Target, a DUF4286 domain-containing protein from Bacteroidales: MLIFNITYLVSDKVRAPWLTWVREQHIPFMLNSNYFTQPQLARVITSAEQEGTSFSVQFRVEDMRTLKLWNQEFSAEFKEECSRQFGSEVVFFTTVLDLIDHN

Starting minibinder, 73 residues: DEEVVEIEFHGEDAPDREEFASEVRKALRRLLERARRNGDESAARFIRFVLEELDEQVRAGARYFSVYVRLRD

In silico complex, binder last:
Amino acid sequence: MLIFNITYLVSDKVRAPWLTWVREQHIPFMLNSNYFTQPQLARVITSAEQEGTSFSVQFRVEDMRTLKLWNQEFSAEFKEECSRQFGSEVVFFTTVLDLIDHN
Amino acid sequence: DEEVVEIEFHGEDAPDREEFASEVRKALRRLLERARRNGDESAARFIRFVLEELDEQVRAGARYFSVYVRLRD
Repeated sequence: MLIFNITYLVSDKVRAPWLTWVREQHIPFMLNSNYFTQPQLARVITSAEQEGTSFSVQFRVEDMRTLKLWNQEFSAEFKEECSRQFGSEVVFFTTVLDLIDHN
Repeated sequence: DEEVVEIEFHGEDAPDREEFASEVRKALRRLLERARRNGDESAARFIRFVLEELDEQVRAGARYFSVYVRLRD
């Protein structure tokens, strides 16, 4: 079991509409693929000097093979949906973590 | 115009976490250099943010990294 993590950097200008979008559109889009479960949304506490607020959106995914299938099928829409709404006001990167402890 | 750059690294292909992080950092620094040369402050700011966050993610056991950057040429 793995964690697919998306770290968003969100400008103050669009923070409120981004929070609405992530809850009402982005998370449902990810879950509707049927590859992801157990969404979590958190604010990232960081010492990095930057403008805006960092958020983490996490999902559980079975394994790397499953994630590669999701990438093949959905990565184009995944990359475009955020920029279509917010342009350069929201940027992100992704990581995959090994789930060591869970409940 | 813009160039879209995607960087993707699999931590499984590196011998350890430091080598993985080193390869990702090197690629990000090259992109940062391009953004600075082009005066692309938005991209430069994003790449710096990613560089600062990467160390924490790798220490947490990250085995994969992907970033998608729009660069002005």

The site lay mainly along the target's β-strands. Binder strand 2 paired with the backbone of target T94 and V96, while binder helix 2 covered a hydrophobic patch around target L9, V91, F92 and F93. To one side, K79 and E80 on a target helix offered charged partners. Every structure and outcome here was computed, and none rests on a binding measurement. Each mutant was built on and compared with the baseline, the best design up to that point.

E12N + F49H + R70Q was predicted to be damaging. In the starting binder, F49 on helix 2 had rested against target T7, L9, Q50, S54 and F93, R70 on strand 2 had formed a salt bridge with target E80, and loop residue E12 had grazed target M64. The mutant could not be placed reliably, so its contacts were unknown and no single substitution could be blamed.

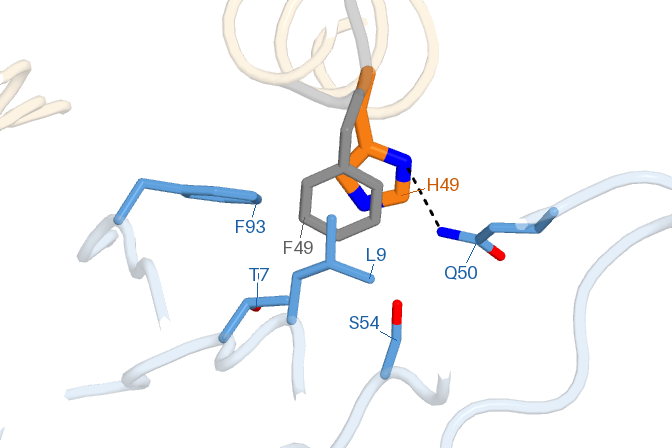
F49H beside target T7, L9, Q50, S54 and F93, with the old side chain gray, the new one orange and target residues blue. The close-ups each come from a single predicted structure, whose polar contacts are dashed; the text counts only contacts that most of the models share.

E33R + Y64E + R70Y was predicted to be tolerated, leaving the baseline unchanged. On strand 2, E64 kept the tyrosine's backbone hydrogen bond and packing with target V96 and also reached target M64. Y70 exchanged the salt bridge for packing against target S83, S88 and V91. Position 33, on helix 1, made no lasting contact in either form.

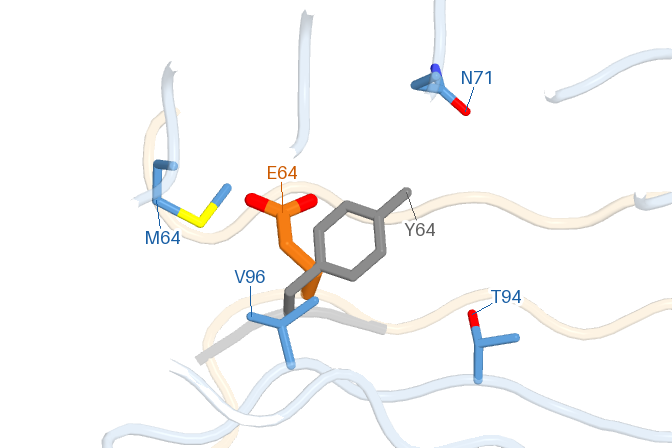
Y64E with target M64, N71, T94 and V96.

Q57A left predicted binding about the same and was not kept. On helix 2, the glutamine had hydrogen-bonded to target T95, whereas alanine only brushed target T95 and L97. Binder R63 gained a contact with target D98. The hydrogen bond appeared dispensable.

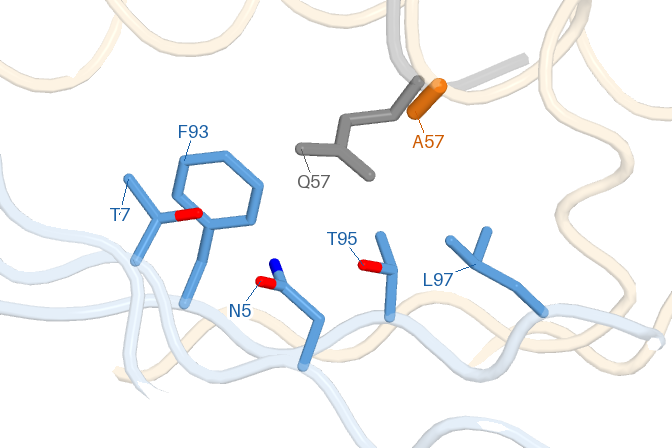
Q57A near target F93, T95 and L97.

V67Y + R70P was predicted to bind more weakly. Binder V67 had touched target F93 and binder R70 had paired with target E80, but the mutant had no dependable bound arrangement. Proline lacks a backbone NH and may have distorted strand 2, or the larger tyrosine may have crowded the interface.

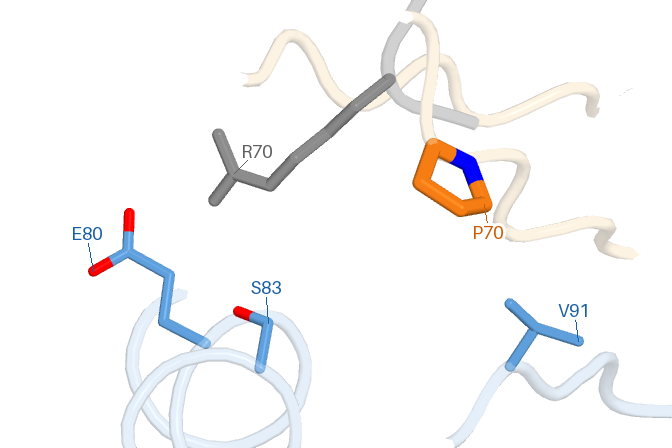
R70P alongside target E80, S83 and V91.

Y64E + D73R was predicted to be advantageous and became the baseline. E64 again added target M64 while holding target V96, and binder R63 met target D98. Loop position 73 had no stable partner before or after. Both added contacts had already appeared in neutral mutants, so they did not readily explain the gain.

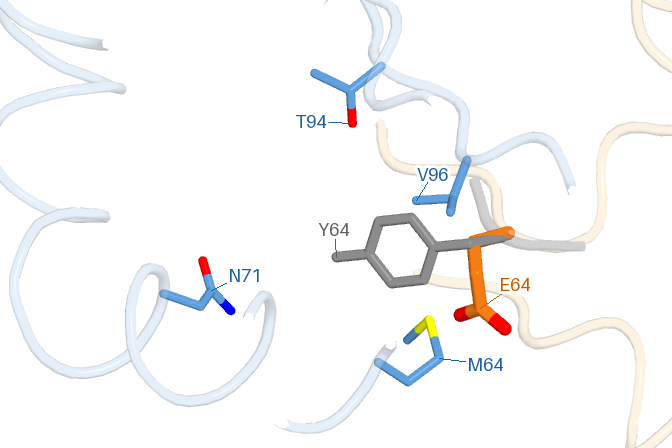
Y64E amid target M64, N71, T94 and V96.

With E41R + F49M + V69F, the modelled interface improved greatly, and all three were carried forward. M49 retained target L9 and Q50 but gave up the phenylalanine's contacts with target T7, S54 and F93. Neither position 41 on helix 2 nor position 69 on strand 2 engaged the target consistently, before or after. The contacts did not account for so large a benefit.

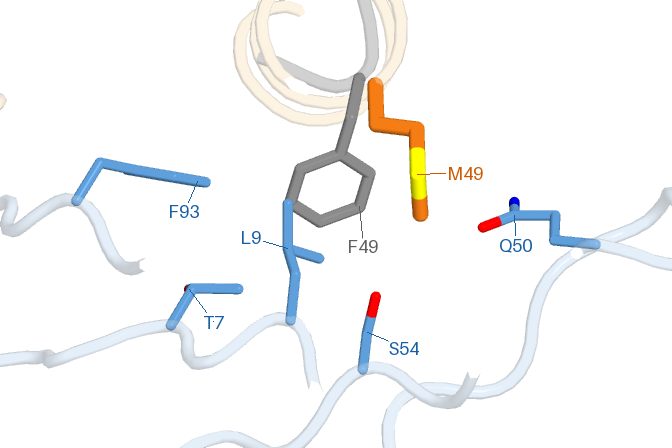
F49M facing target T7, L9, Q50, S54 and F93.

E53W + E64T + S66N was predicted to bind far worse. E53 on helix 2 had hydrogen-bonded to target S54 and touched target F93, while binder E64 and S66 had paired with the backbone of target V96 and T94. No trustworthy complex emerged. The bulky tryptophan may not have fitted, or asparagine, a poor strand former, may have loosened the pairing.

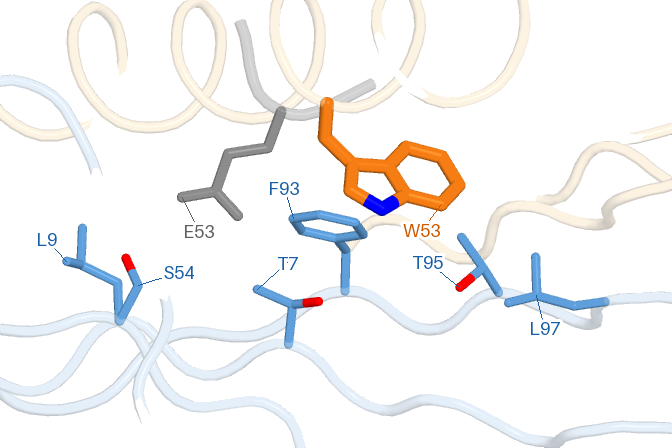
E53W among target T7, L9, S54, F93, T95 and L97.

S42F was predicted to bind more tightly and joined the baseline. The serine on helix 2 had made no persistent contact, but phenylalanine lay against target L9, V10, S11, G52, E89 and V91. The binder shifted: its E2, R41 and R45 gained target S88, E51 and L9, respectively. Meanwhile its V50 left target F93, and its A62 contact and Q57 hydrogen bond with target T95 disappeared. This lone substitution probably helped by burying more of the hydrophobic patch's edge.

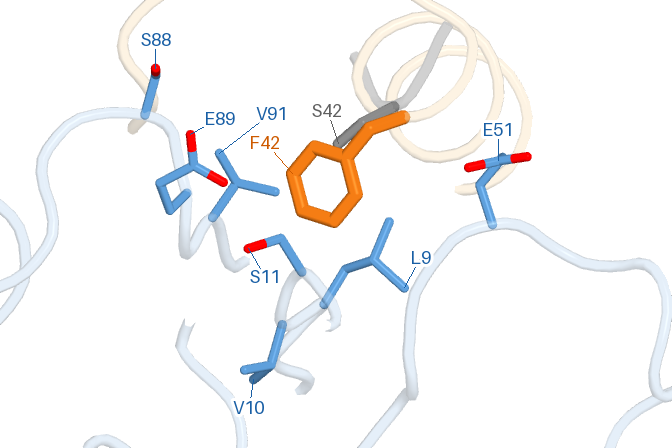
S42F with target L9, V10, S11, E89 and V91, the old binder superimposed on the new pose.

The modelled interface deteriorated with F42M + Q57K. M42 still reached target L9, S11 and E89 but lost V10, G52 and V91, whereas K57 touched target T95 as glutamine had. Poorer coverage without the broad ring was a plausible cause, although an effect of the lysine could not be excluded.

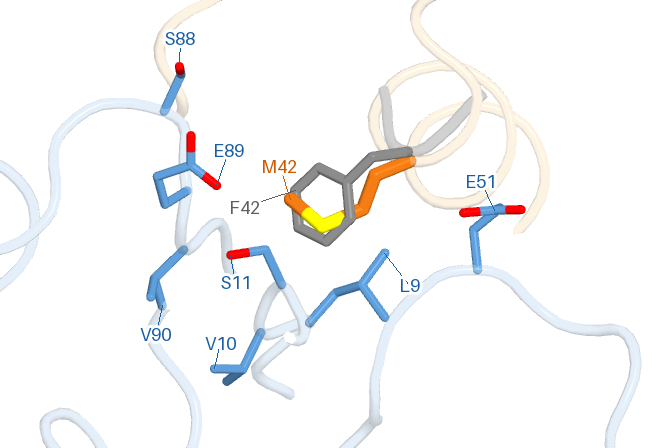
F42M next to target L9, V10, S11 and E89.

F46M was predicted to be severely damaging. From helix 2, F46 had spanned target L9, V91, F92 and F93, and methionine held only L9 and V91. Binder M49 and F65 also lost touch with target F93. The ring therefore seemed both to fill the centre of the patch and to support the surrounding packing, which a flexible hydrophobic chain did not reproduce.

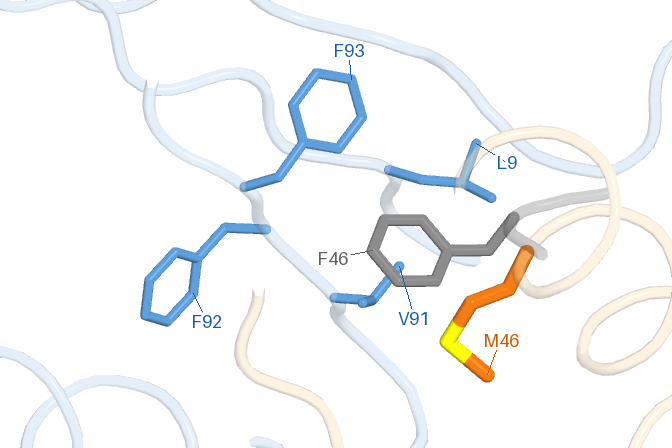
F46M over target L9, V91, F92 and F93.

Q57L was predicted to be tolerated but was not adopted. Leucine leaned on target T95 just as glutamine had, and binder R70 lost a hydrogen bond to target S83. Together with Q57A, this suggested a permissive position.

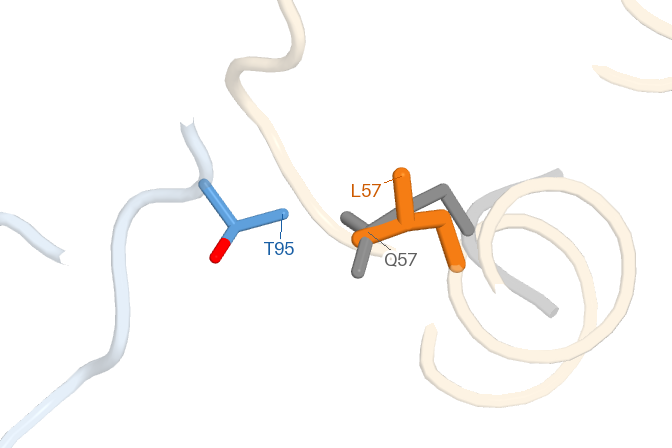
Q57L beside target T95.

F46Y + Q57H + R70Q was predicted to bind much more weakly. Y46 kept target V91 and F92 and hydrogen-bonded to the latter's backbone, but lost target L9 and F93. H57 only skimmed target T95 and V96, and Q70 gave up target S83, G87 and S88 for a glancing contact with K79. Packing of binder E64 on target V96 and binder V67 on target F93 also vanished. A hydroxyl may have suited the hydrophobic centre poorly, though its effect was not isolated.

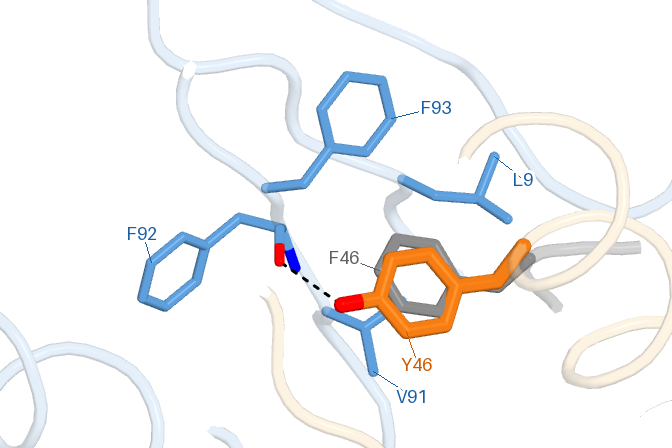
F46Y with target L9, V91, F92 and F93.

R45K made no appreciable difference to predicted binding, and arginine stayed. On helix 2, R45 had hydrogen-bonded to target Q50 and the backbone of target E51 and G52. Lysine bonded to the backbone of target A48, Q50 and G52 and still touched target L9 and E51. Binder F42 lost target G52, while binder R63 gained target M64. Either long, positive donor appeared able to engage this target loop.

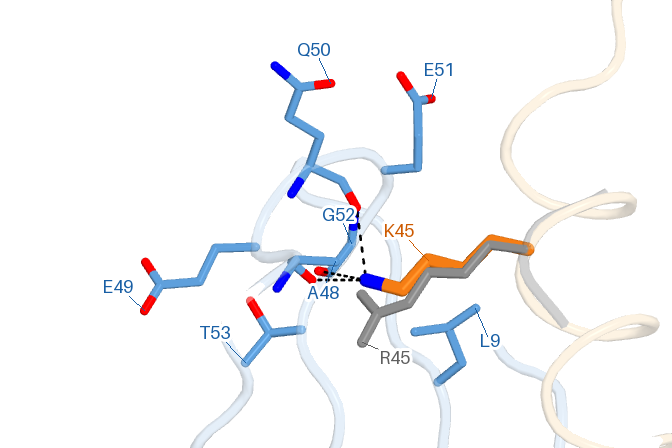
R45K near target L9, A48, Q50, E51 and G52.

With E6W + F42H + F46V, the modelled interface deteriorated sharply. The substitutions removed the salt bridge from E6, on binder strand 1, to target K79, along with both phenylalanines covering target L9 and V91. The mutant's position on the target was uncertain. Lost hydrophobic coverage fitted the earlier results, but the three effects could not be separated.

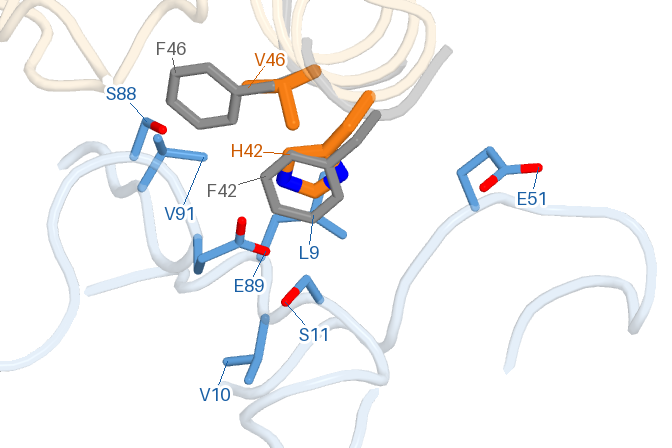
F42H + F46V laid onto the earlier design's pose, with target L9, V10, S11, E89 and V91.

E53S + R63L + Y68F was predicted to bind better and became the baseline. On strand 2, F68 lost the tyrosine's contact with target K79, kept target F92 and added a backbone hydrogen bond to it. S53 retained target F93 but not T95, and loop position 63 had no regular partner either way. Binder V50 regained target F93 as binder F65 lost it. The added strand pairing may have helped, but the credit belonged to the set.

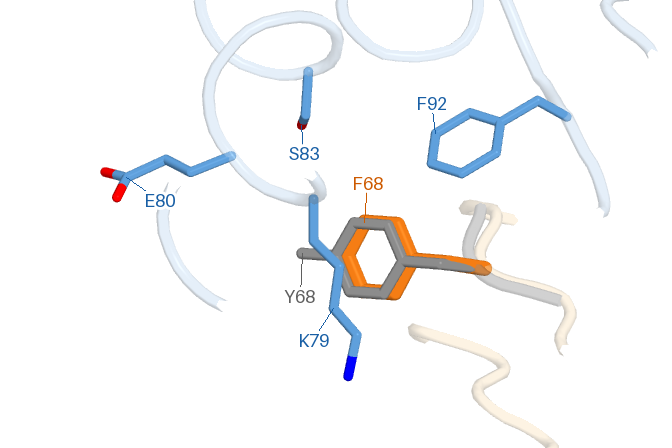
Y68F beside target K79, E80, S83 and F92.

E6Y + R45N + E64K was predicted to be strongly damaging. Y6 touched target K79 without the salt bridge. The shorter N45 kept a hydrogen bond to the backbone of target E51 but lost those to target Q50 and G52, and K64 held target V96 but not M64. Each substitution shed an interaction, and any of them could have contributed.

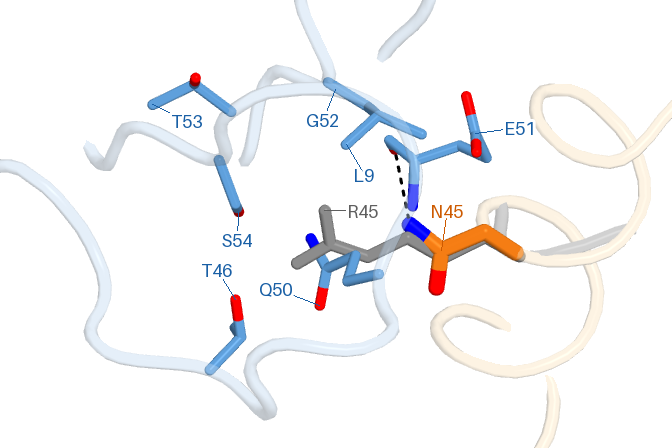
R45N with target L9, Q50, E51 and G52.

The best design carried E41R + S42F + F49M + E53S + R63L + Y64E + Y68F + V69F + D73R. It was predicted to bind far better than the start, with a confidently modelled interface.

Its sequence: DEEVVEIEFHGEDAPDREEFASEVRKALRRLLERARRNGDRFAARFIRMVLESLDEQVRAGALEFSVFFRLRR

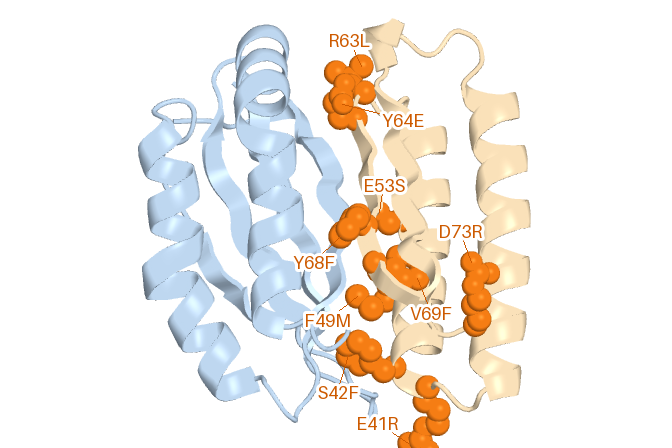
The final complex, with the target pale blue, the binder pale orange and side chains that differ from the start as orange spheres.

The predictions favored phenylalanine at binder positions 42 and 46, covering the target patch from L9 and V91 across to F93, with the clearest evidence coming from single substitutions. Binder M49, V50, S53 and V67 surrounded target F93, while binder S66 and F68 paired with the backbone of target T94 and F92, although their individual contributions were unresolved. At the rim, the models favored arginine or lysine at binder position 45 for the target loop around Q50 to G52. Less directly, they supported glutamate at binder positions 6 and 64, facing target K79 and M64. Binder position 57 accepted glutamine, alanine or leucine.

The clearest thing to avoid was replacing binder F46, since every such mutant was predicted to bind far worse. The predictions also disfavored combinations that replaced binder F42, shortened R45 to asparagine, or introduced histidine at 49, tryptophan at 53 or proline into the pairing strand.